User: How does this nanobody sit on its target, the Arabidopsis thaliana peptidyl-prolyl cis-trans isomerase FKBP53?

Target: SQVRTYPNGLIVEELSMGKPNGKRADPGKTVSVRYIGKLQKNGKIFDSNIGKSPFKFRLGIGSVIKGWDVGVNGMRVGDKRKLTIPPSMGYGVKGAGGQIPPNSWLTFDVELINVQLEHHHHHH

Starting nanobody: QVQLQESGGGLVQAGGSLRLSCAASGSIGSDDVAGWYRQAPGKQREFVAISYRGSTLYAGSVKGRFTISRDNAKNTVYLQMNSLEPEDTAVYYCNVYDWTDDYWGQGTQVTVSA

Advisor: Every structure and binding effect here is computed rather than measured. Numbering runs sequentially along each chain, without an antibody scheme.

The nanobody covers several strands and neighbouring loops. Its V33 and W99 rest on target I36 and I50, while its Y52, S55 and L57 in CDR2 lie around target K38 and I45. Binder Y97 hydrogen-bonds to target E111, and binder D31 and D102 form salt bridges with target K80 and R34, respectively.

User: Is S55L likely to reinforce the interaction?

Advisor: No, it is predicted to undermine it. Binder S55 touches target I45 and hydrogen-bonds to the backbone of target G43. Leucine lacks the hydroxyl, which may be why the mutant has no reliable placement.

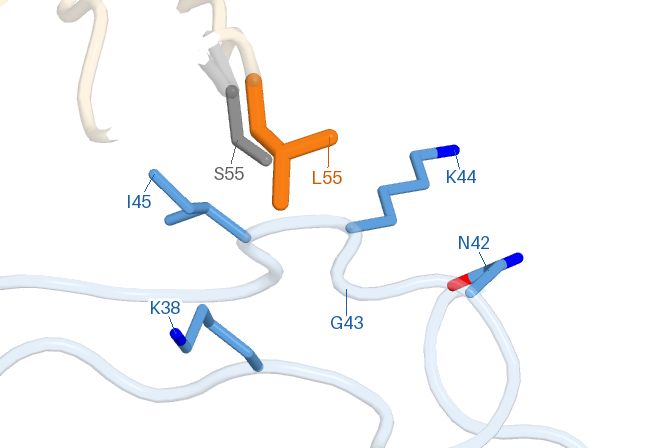
S55L near target G43, K44 and I45, with the old side chain gray, the new one orange and target residues blue. Dashes in these pictures mark polar contacts in a single prediction; a bond that most other predictions lack is treated as absent in the text.

User: Is the V33L mutant a better binder than the starting design?

Advisor: No, it is predicted to be far poorer. Binder V33, in CDR1, sits against target I36 and I50. Leucine may be too long for that space, though its position is uncertain.

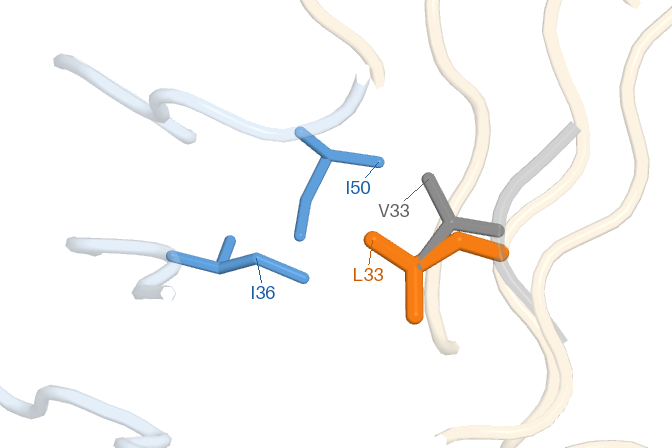
V33L beside target I36 and I50.

User: Could I50L, in the binder's CDR2, boost binding?

Advisor: Yes, predicted binding improves, and this mutant becomes the running best. Both side chains only graze target I45 and S48. Binder Y97 gains a hydrogen bond to target R34, so the benefit may be indirect.

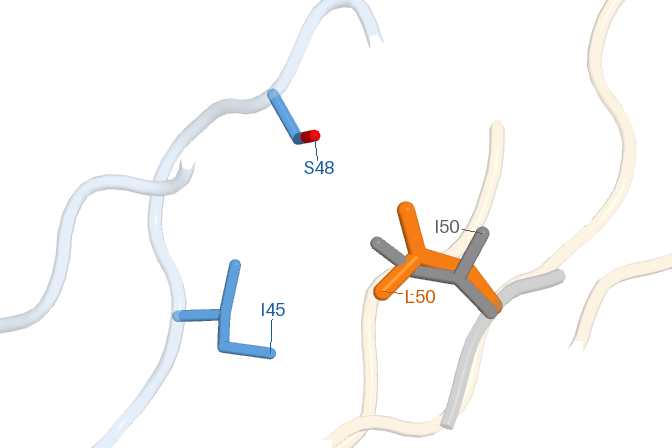
Binder I50L beside target I45 and S48.

User: Is D102L expected to enhance or reduce affinity?

Advisor: It is expected to reduce it. This CDR3 position trades its salt bridge with target R34 for a faint touch on target G51. Binder F47 and W99 also lose contact with target K52 and I50, respectively, and binder Y97 loses its new hydrogen bond. The charge pair probably steadies the wider interface.

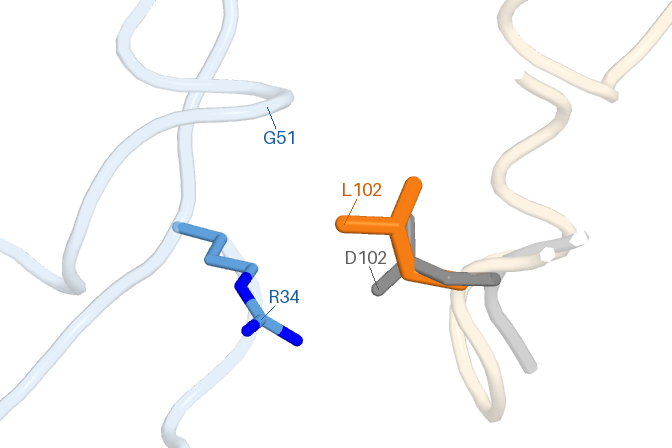
D102L with target R34 and G51.

User: Is Y97E likely to strengthen the interaction?

Advisor: No, it is predicted to weaken it greatly, leaving no dependable pose. Binder Y97, in CDR3, lies against target R34 and I50 and hydrogen-bonds to R34 and E111. Glutamate removes the ring and may repel target E111.

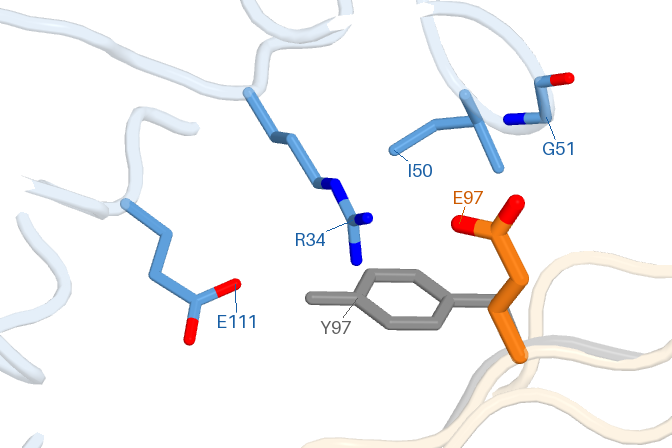
Y97E laid onto the earlier design's pose, near target R34, I50 and E111.

User: Does L57V make a better binder than the running best?

Advisor: No, a much poorer one is predicted. Binder L57 leans on target I45 and D47. The mutant's placement is unclear, but the shorter valine plausibly cannot span them.

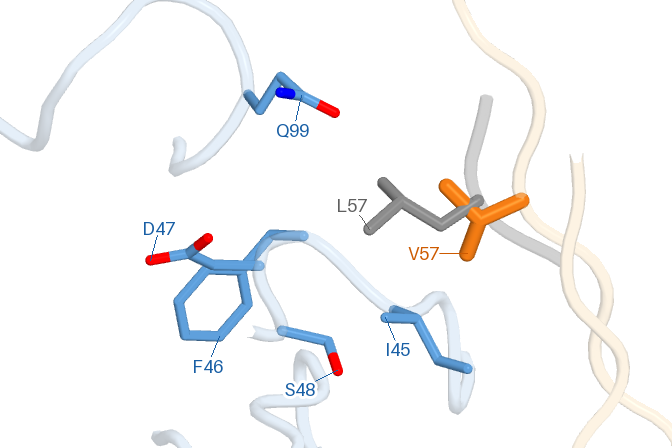
L57V near target I45, F46 and D47.

User: Could L50F improve binding?

Advisor: No, predicted binding falls sharply, with no convincing bound arrangement. Although binder L50 only brushes target I45 and S48, there may be too little room for a rigid ring.

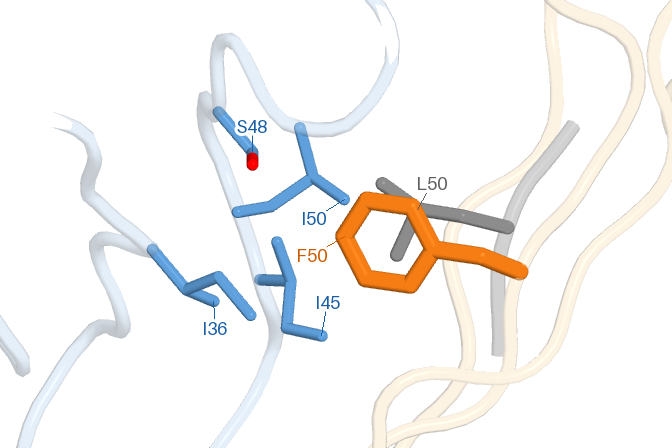
Binder L50F among target I36, I45, S48 and I50.

User: Should S55F raise or lower affinity?

Advisor: It is expected to lower it greatly, and the complex cannot be modelled reliably. The small serine that bonds to target G43 gives way to a bulky ring, which may crowd that loop.

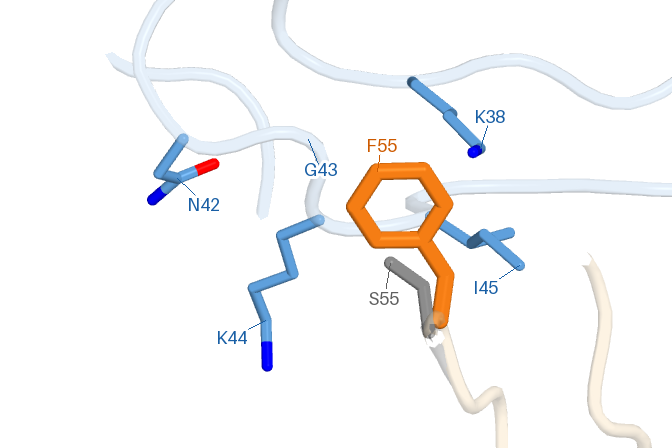
S55F laid onto the earlier design's pose, near target G43, K44 and I45.

User: Is the interaction likely to be reinforced by Y97Q?

Advisor: No, it is predicted to be badly undermined, and the pose is uncertain. Glutamine is neutral, so repulsion alone cannot explain the losses here. Tyrosine's ring against target R34 and I50, and its reach to E111, probably matter.

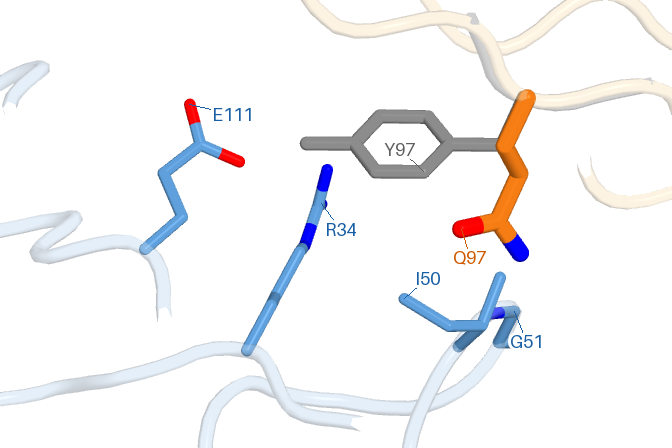
Y97Q laid onto the earlier design's pose, near target R34, I50 and E111.

User: Is the T100G mutant a better binder than the running best?

Advisor: Yes, it is predicted to be far better, making I50L+T100G the running best. Binder T100, in CDR3, has no consistent target contact, and glycine only skims target E111. Binder Y97 even loses its hydrogen bond to target R34. The contacts do not explain the gain, though glycine may let the loop turn with less strain.

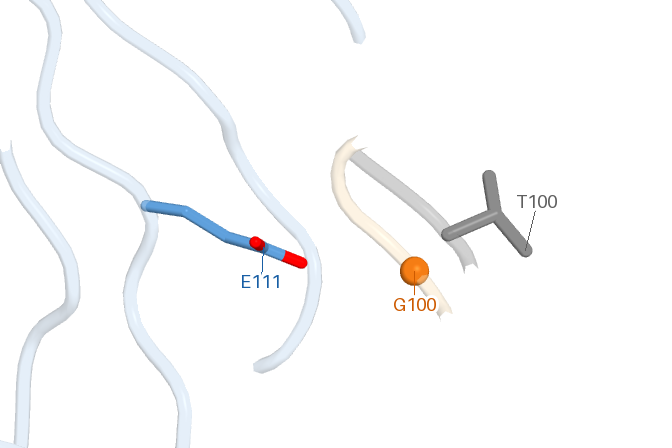
T100G beside target E111.

User: Could N95R boost binding?

Advisor: No, computed binding drops steeply. Binder N95, at the base of CDR3, lightly touches target I50 and G51. No trustworthy pose emerges with arginine, whose length and charge may be hard to accommodate.

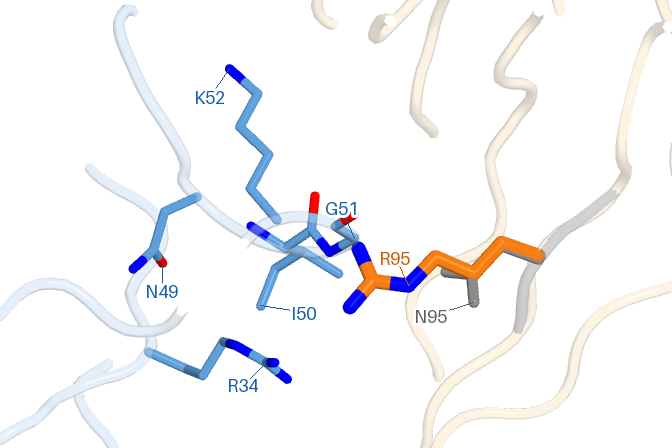
N95R laid onto the earlier design's pose, near target R34, I50, G51 and K52.

User: Is Y97F expected to enhance or reduce affinity?

Advisor: It is expected to reduce it greatly. The ring still lies against target R34 and I50, but the hydrogen bond to target E111 disappears. Since only the hydroxyl is removed, that bond appears important.

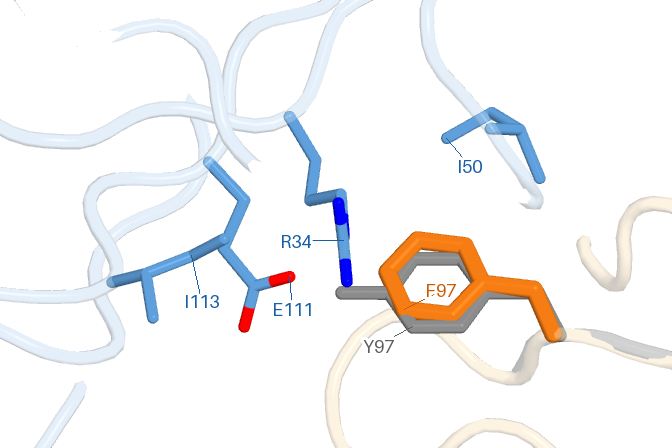
Y97F with target R34, I50 and E111.

User: Is V33F likely to strengthen the interaction?

Advisor: No, it is predicted to weaken it severely. Valine fits against target I36 and I50, whereas the mutant has no well-defined placement. As with leucine, excess bulk is a plausible cause.

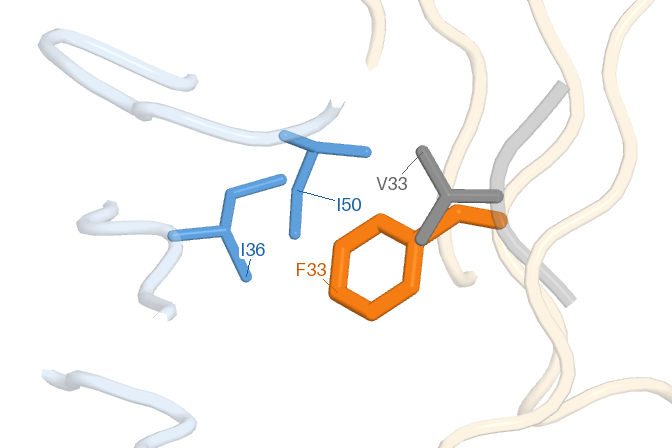
V33F beside target I36 and I50.

User: Does L57P bind better than the running best?

Advisor: No, it is predicted to bind far worse. Proline keeps leucine's contact with target I45 but loses D47. Binder Y52 gains contact with target I45, while binder F47 and W99 lose target K52 and I50, respectively. Short reach may again be at fault, perhaps compounded by a constrained backbone.

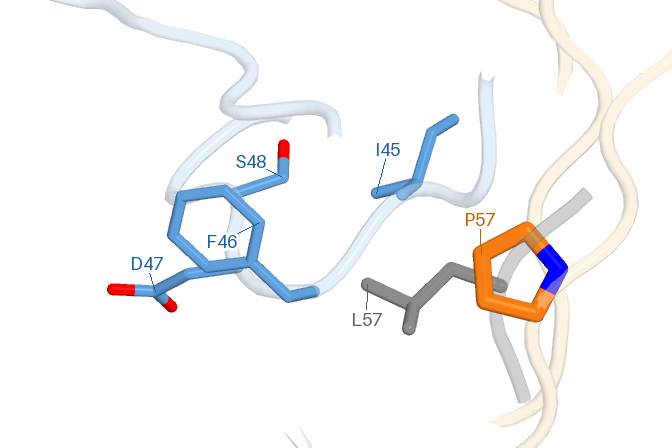
L57P near target I45, F46 and D47.

User: Could Y52H improve binding?

Advisor: Yes, predicted binding improves, and the running best becomes I50L+Y52H+T100G. In CDR2, tyrosine contacts target I36, K38 and D109, hydrogen-bonding to D109. Histidine keeps I36, gives up D109 and hydrogen-bonds to K38 through both its backbone and its side chain. The smaller polar ring may suit that lysine better.

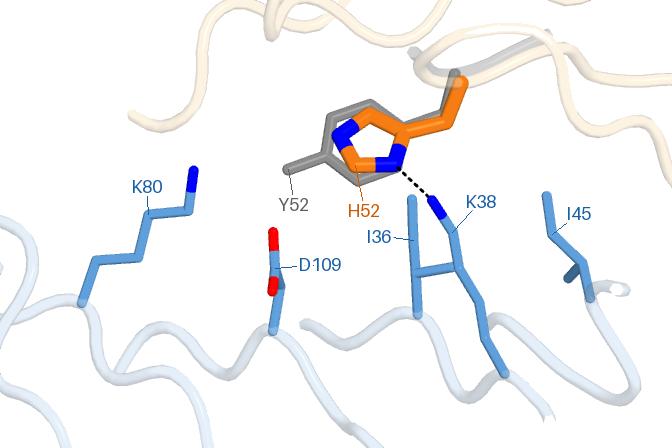
Y52H among target I36, K38 and D109.

User: Should W99F raise or lower affinity?

Advisor: It is expected to lower it sharply. Binder W99, in CDR3, spans target I36, I50, K80, D109 and E111, while phenylalanine keeps only K80 and D109. Binder D31 also loses its salt bridge to target K80, though it escapes the like charge of target D109. The smaller ring seems unable to cover the hydrophobic patch.

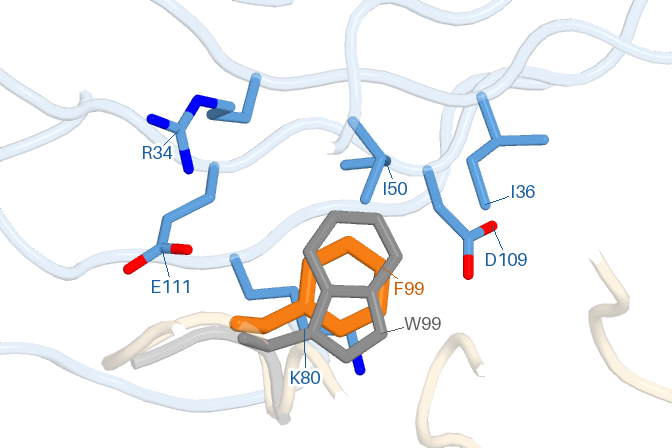
W99F among target I36, I50, K80, D109 and E111.

User: Is V33L likely to reinforce the interaction in the current running best?

Advisor: No, a large loss is predicted here too. Leucine retains valine's contacts with target I36 and I50, but binder W99 comes away from target I50. This suggests that the larger side chain disturbs its neighbour.

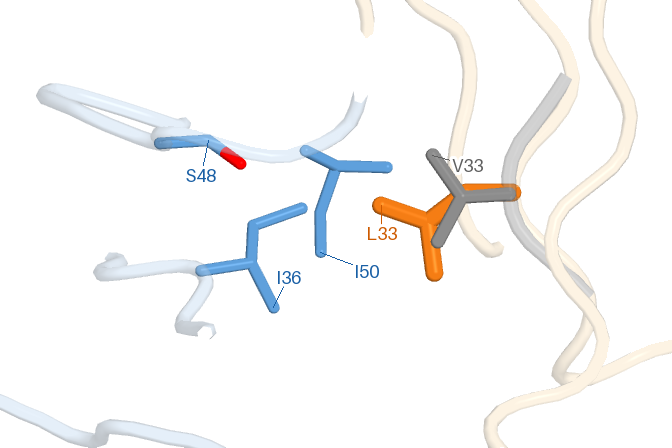
V33L near target I36, S48 and I50.

User: Is the S55P mutant a better binder than the running best?

Advisor: No, it is predicted to be much poorer, with an unresolved binding mode. Like leucine and phenylalanine, proline has no hydroxyl to offer the backbone of target G43, and it may also distort CDR2.

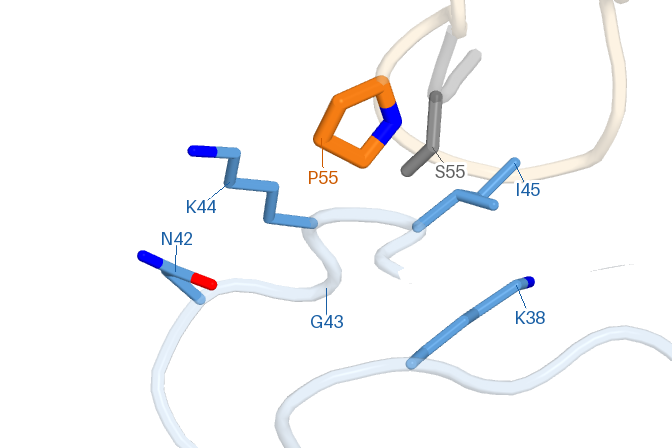
S55P near target G43, K44 and I45.

User: Could Y97V boost binding?

Advisor: No, modelled binding is far weaker. Valine keeps contact with target I50 but loses R34 and the hydrogen bond to E111, probably because it is short and nonpolar. Binder L57 and W104 also part from target D47 and G51, respectively.

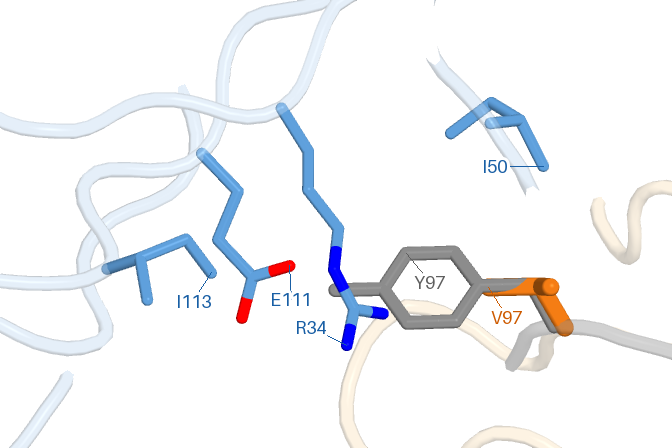
Y97V with target R34, I50 and E111.

User: Which design is best overall?

Advisor: I50L+Y52H+T100G, which is predicted to bind far better than the start and has a confidently modelled interface.

Its sequence: QVQLQESGGGLVQAGGSLRLSCAASGSIGSDDVAGWYRQAPGKQREFVALSHRGSTLYAGSVKGRFTISRDNAKNTVYLQMNSLEPEDTAVYYCNVYDWGDDYWGQGTQVTVSA

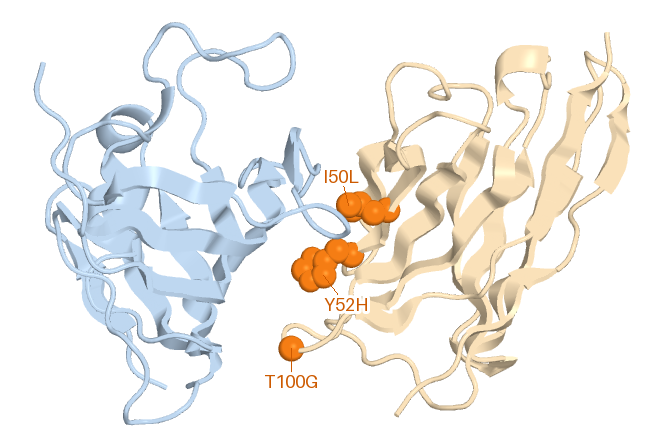
The whole final complex, with the target pale blue, the binder pale orange and the changes I50L+Y52H+T100G as orange spheres.

User: What does this target want from a binder?

Advisor: The predictions favor a close hydrophobic fit over target I36 and I50, supplied by a compact V33 and a broad W99 on the binder. Binder position 97 calls for tyrosine, with its ring against target R34 and I50 and its hydroxyl reaching E111.

In CDR2, they favor leucine at 50, histidine at 52 to bond with target K38, a small hydrogen-bonding serine at 55 for target G43, and leucine at 57 to span target I45 and D47. In CDR3, they favor glycine at 100, despite its minimal contact, and aspartate at 102 opposite target R34. The binder's D31 and framework Y37, F47 and W104 also make contacts, but no mutant tests them.

The predictions argue against adding bulk at binder positions 33, 50, 55 or 95, shortening 57, placing proline at 55 or 57, shrinking the ring at 99, or removing the polar groups at 55, 97 and 102.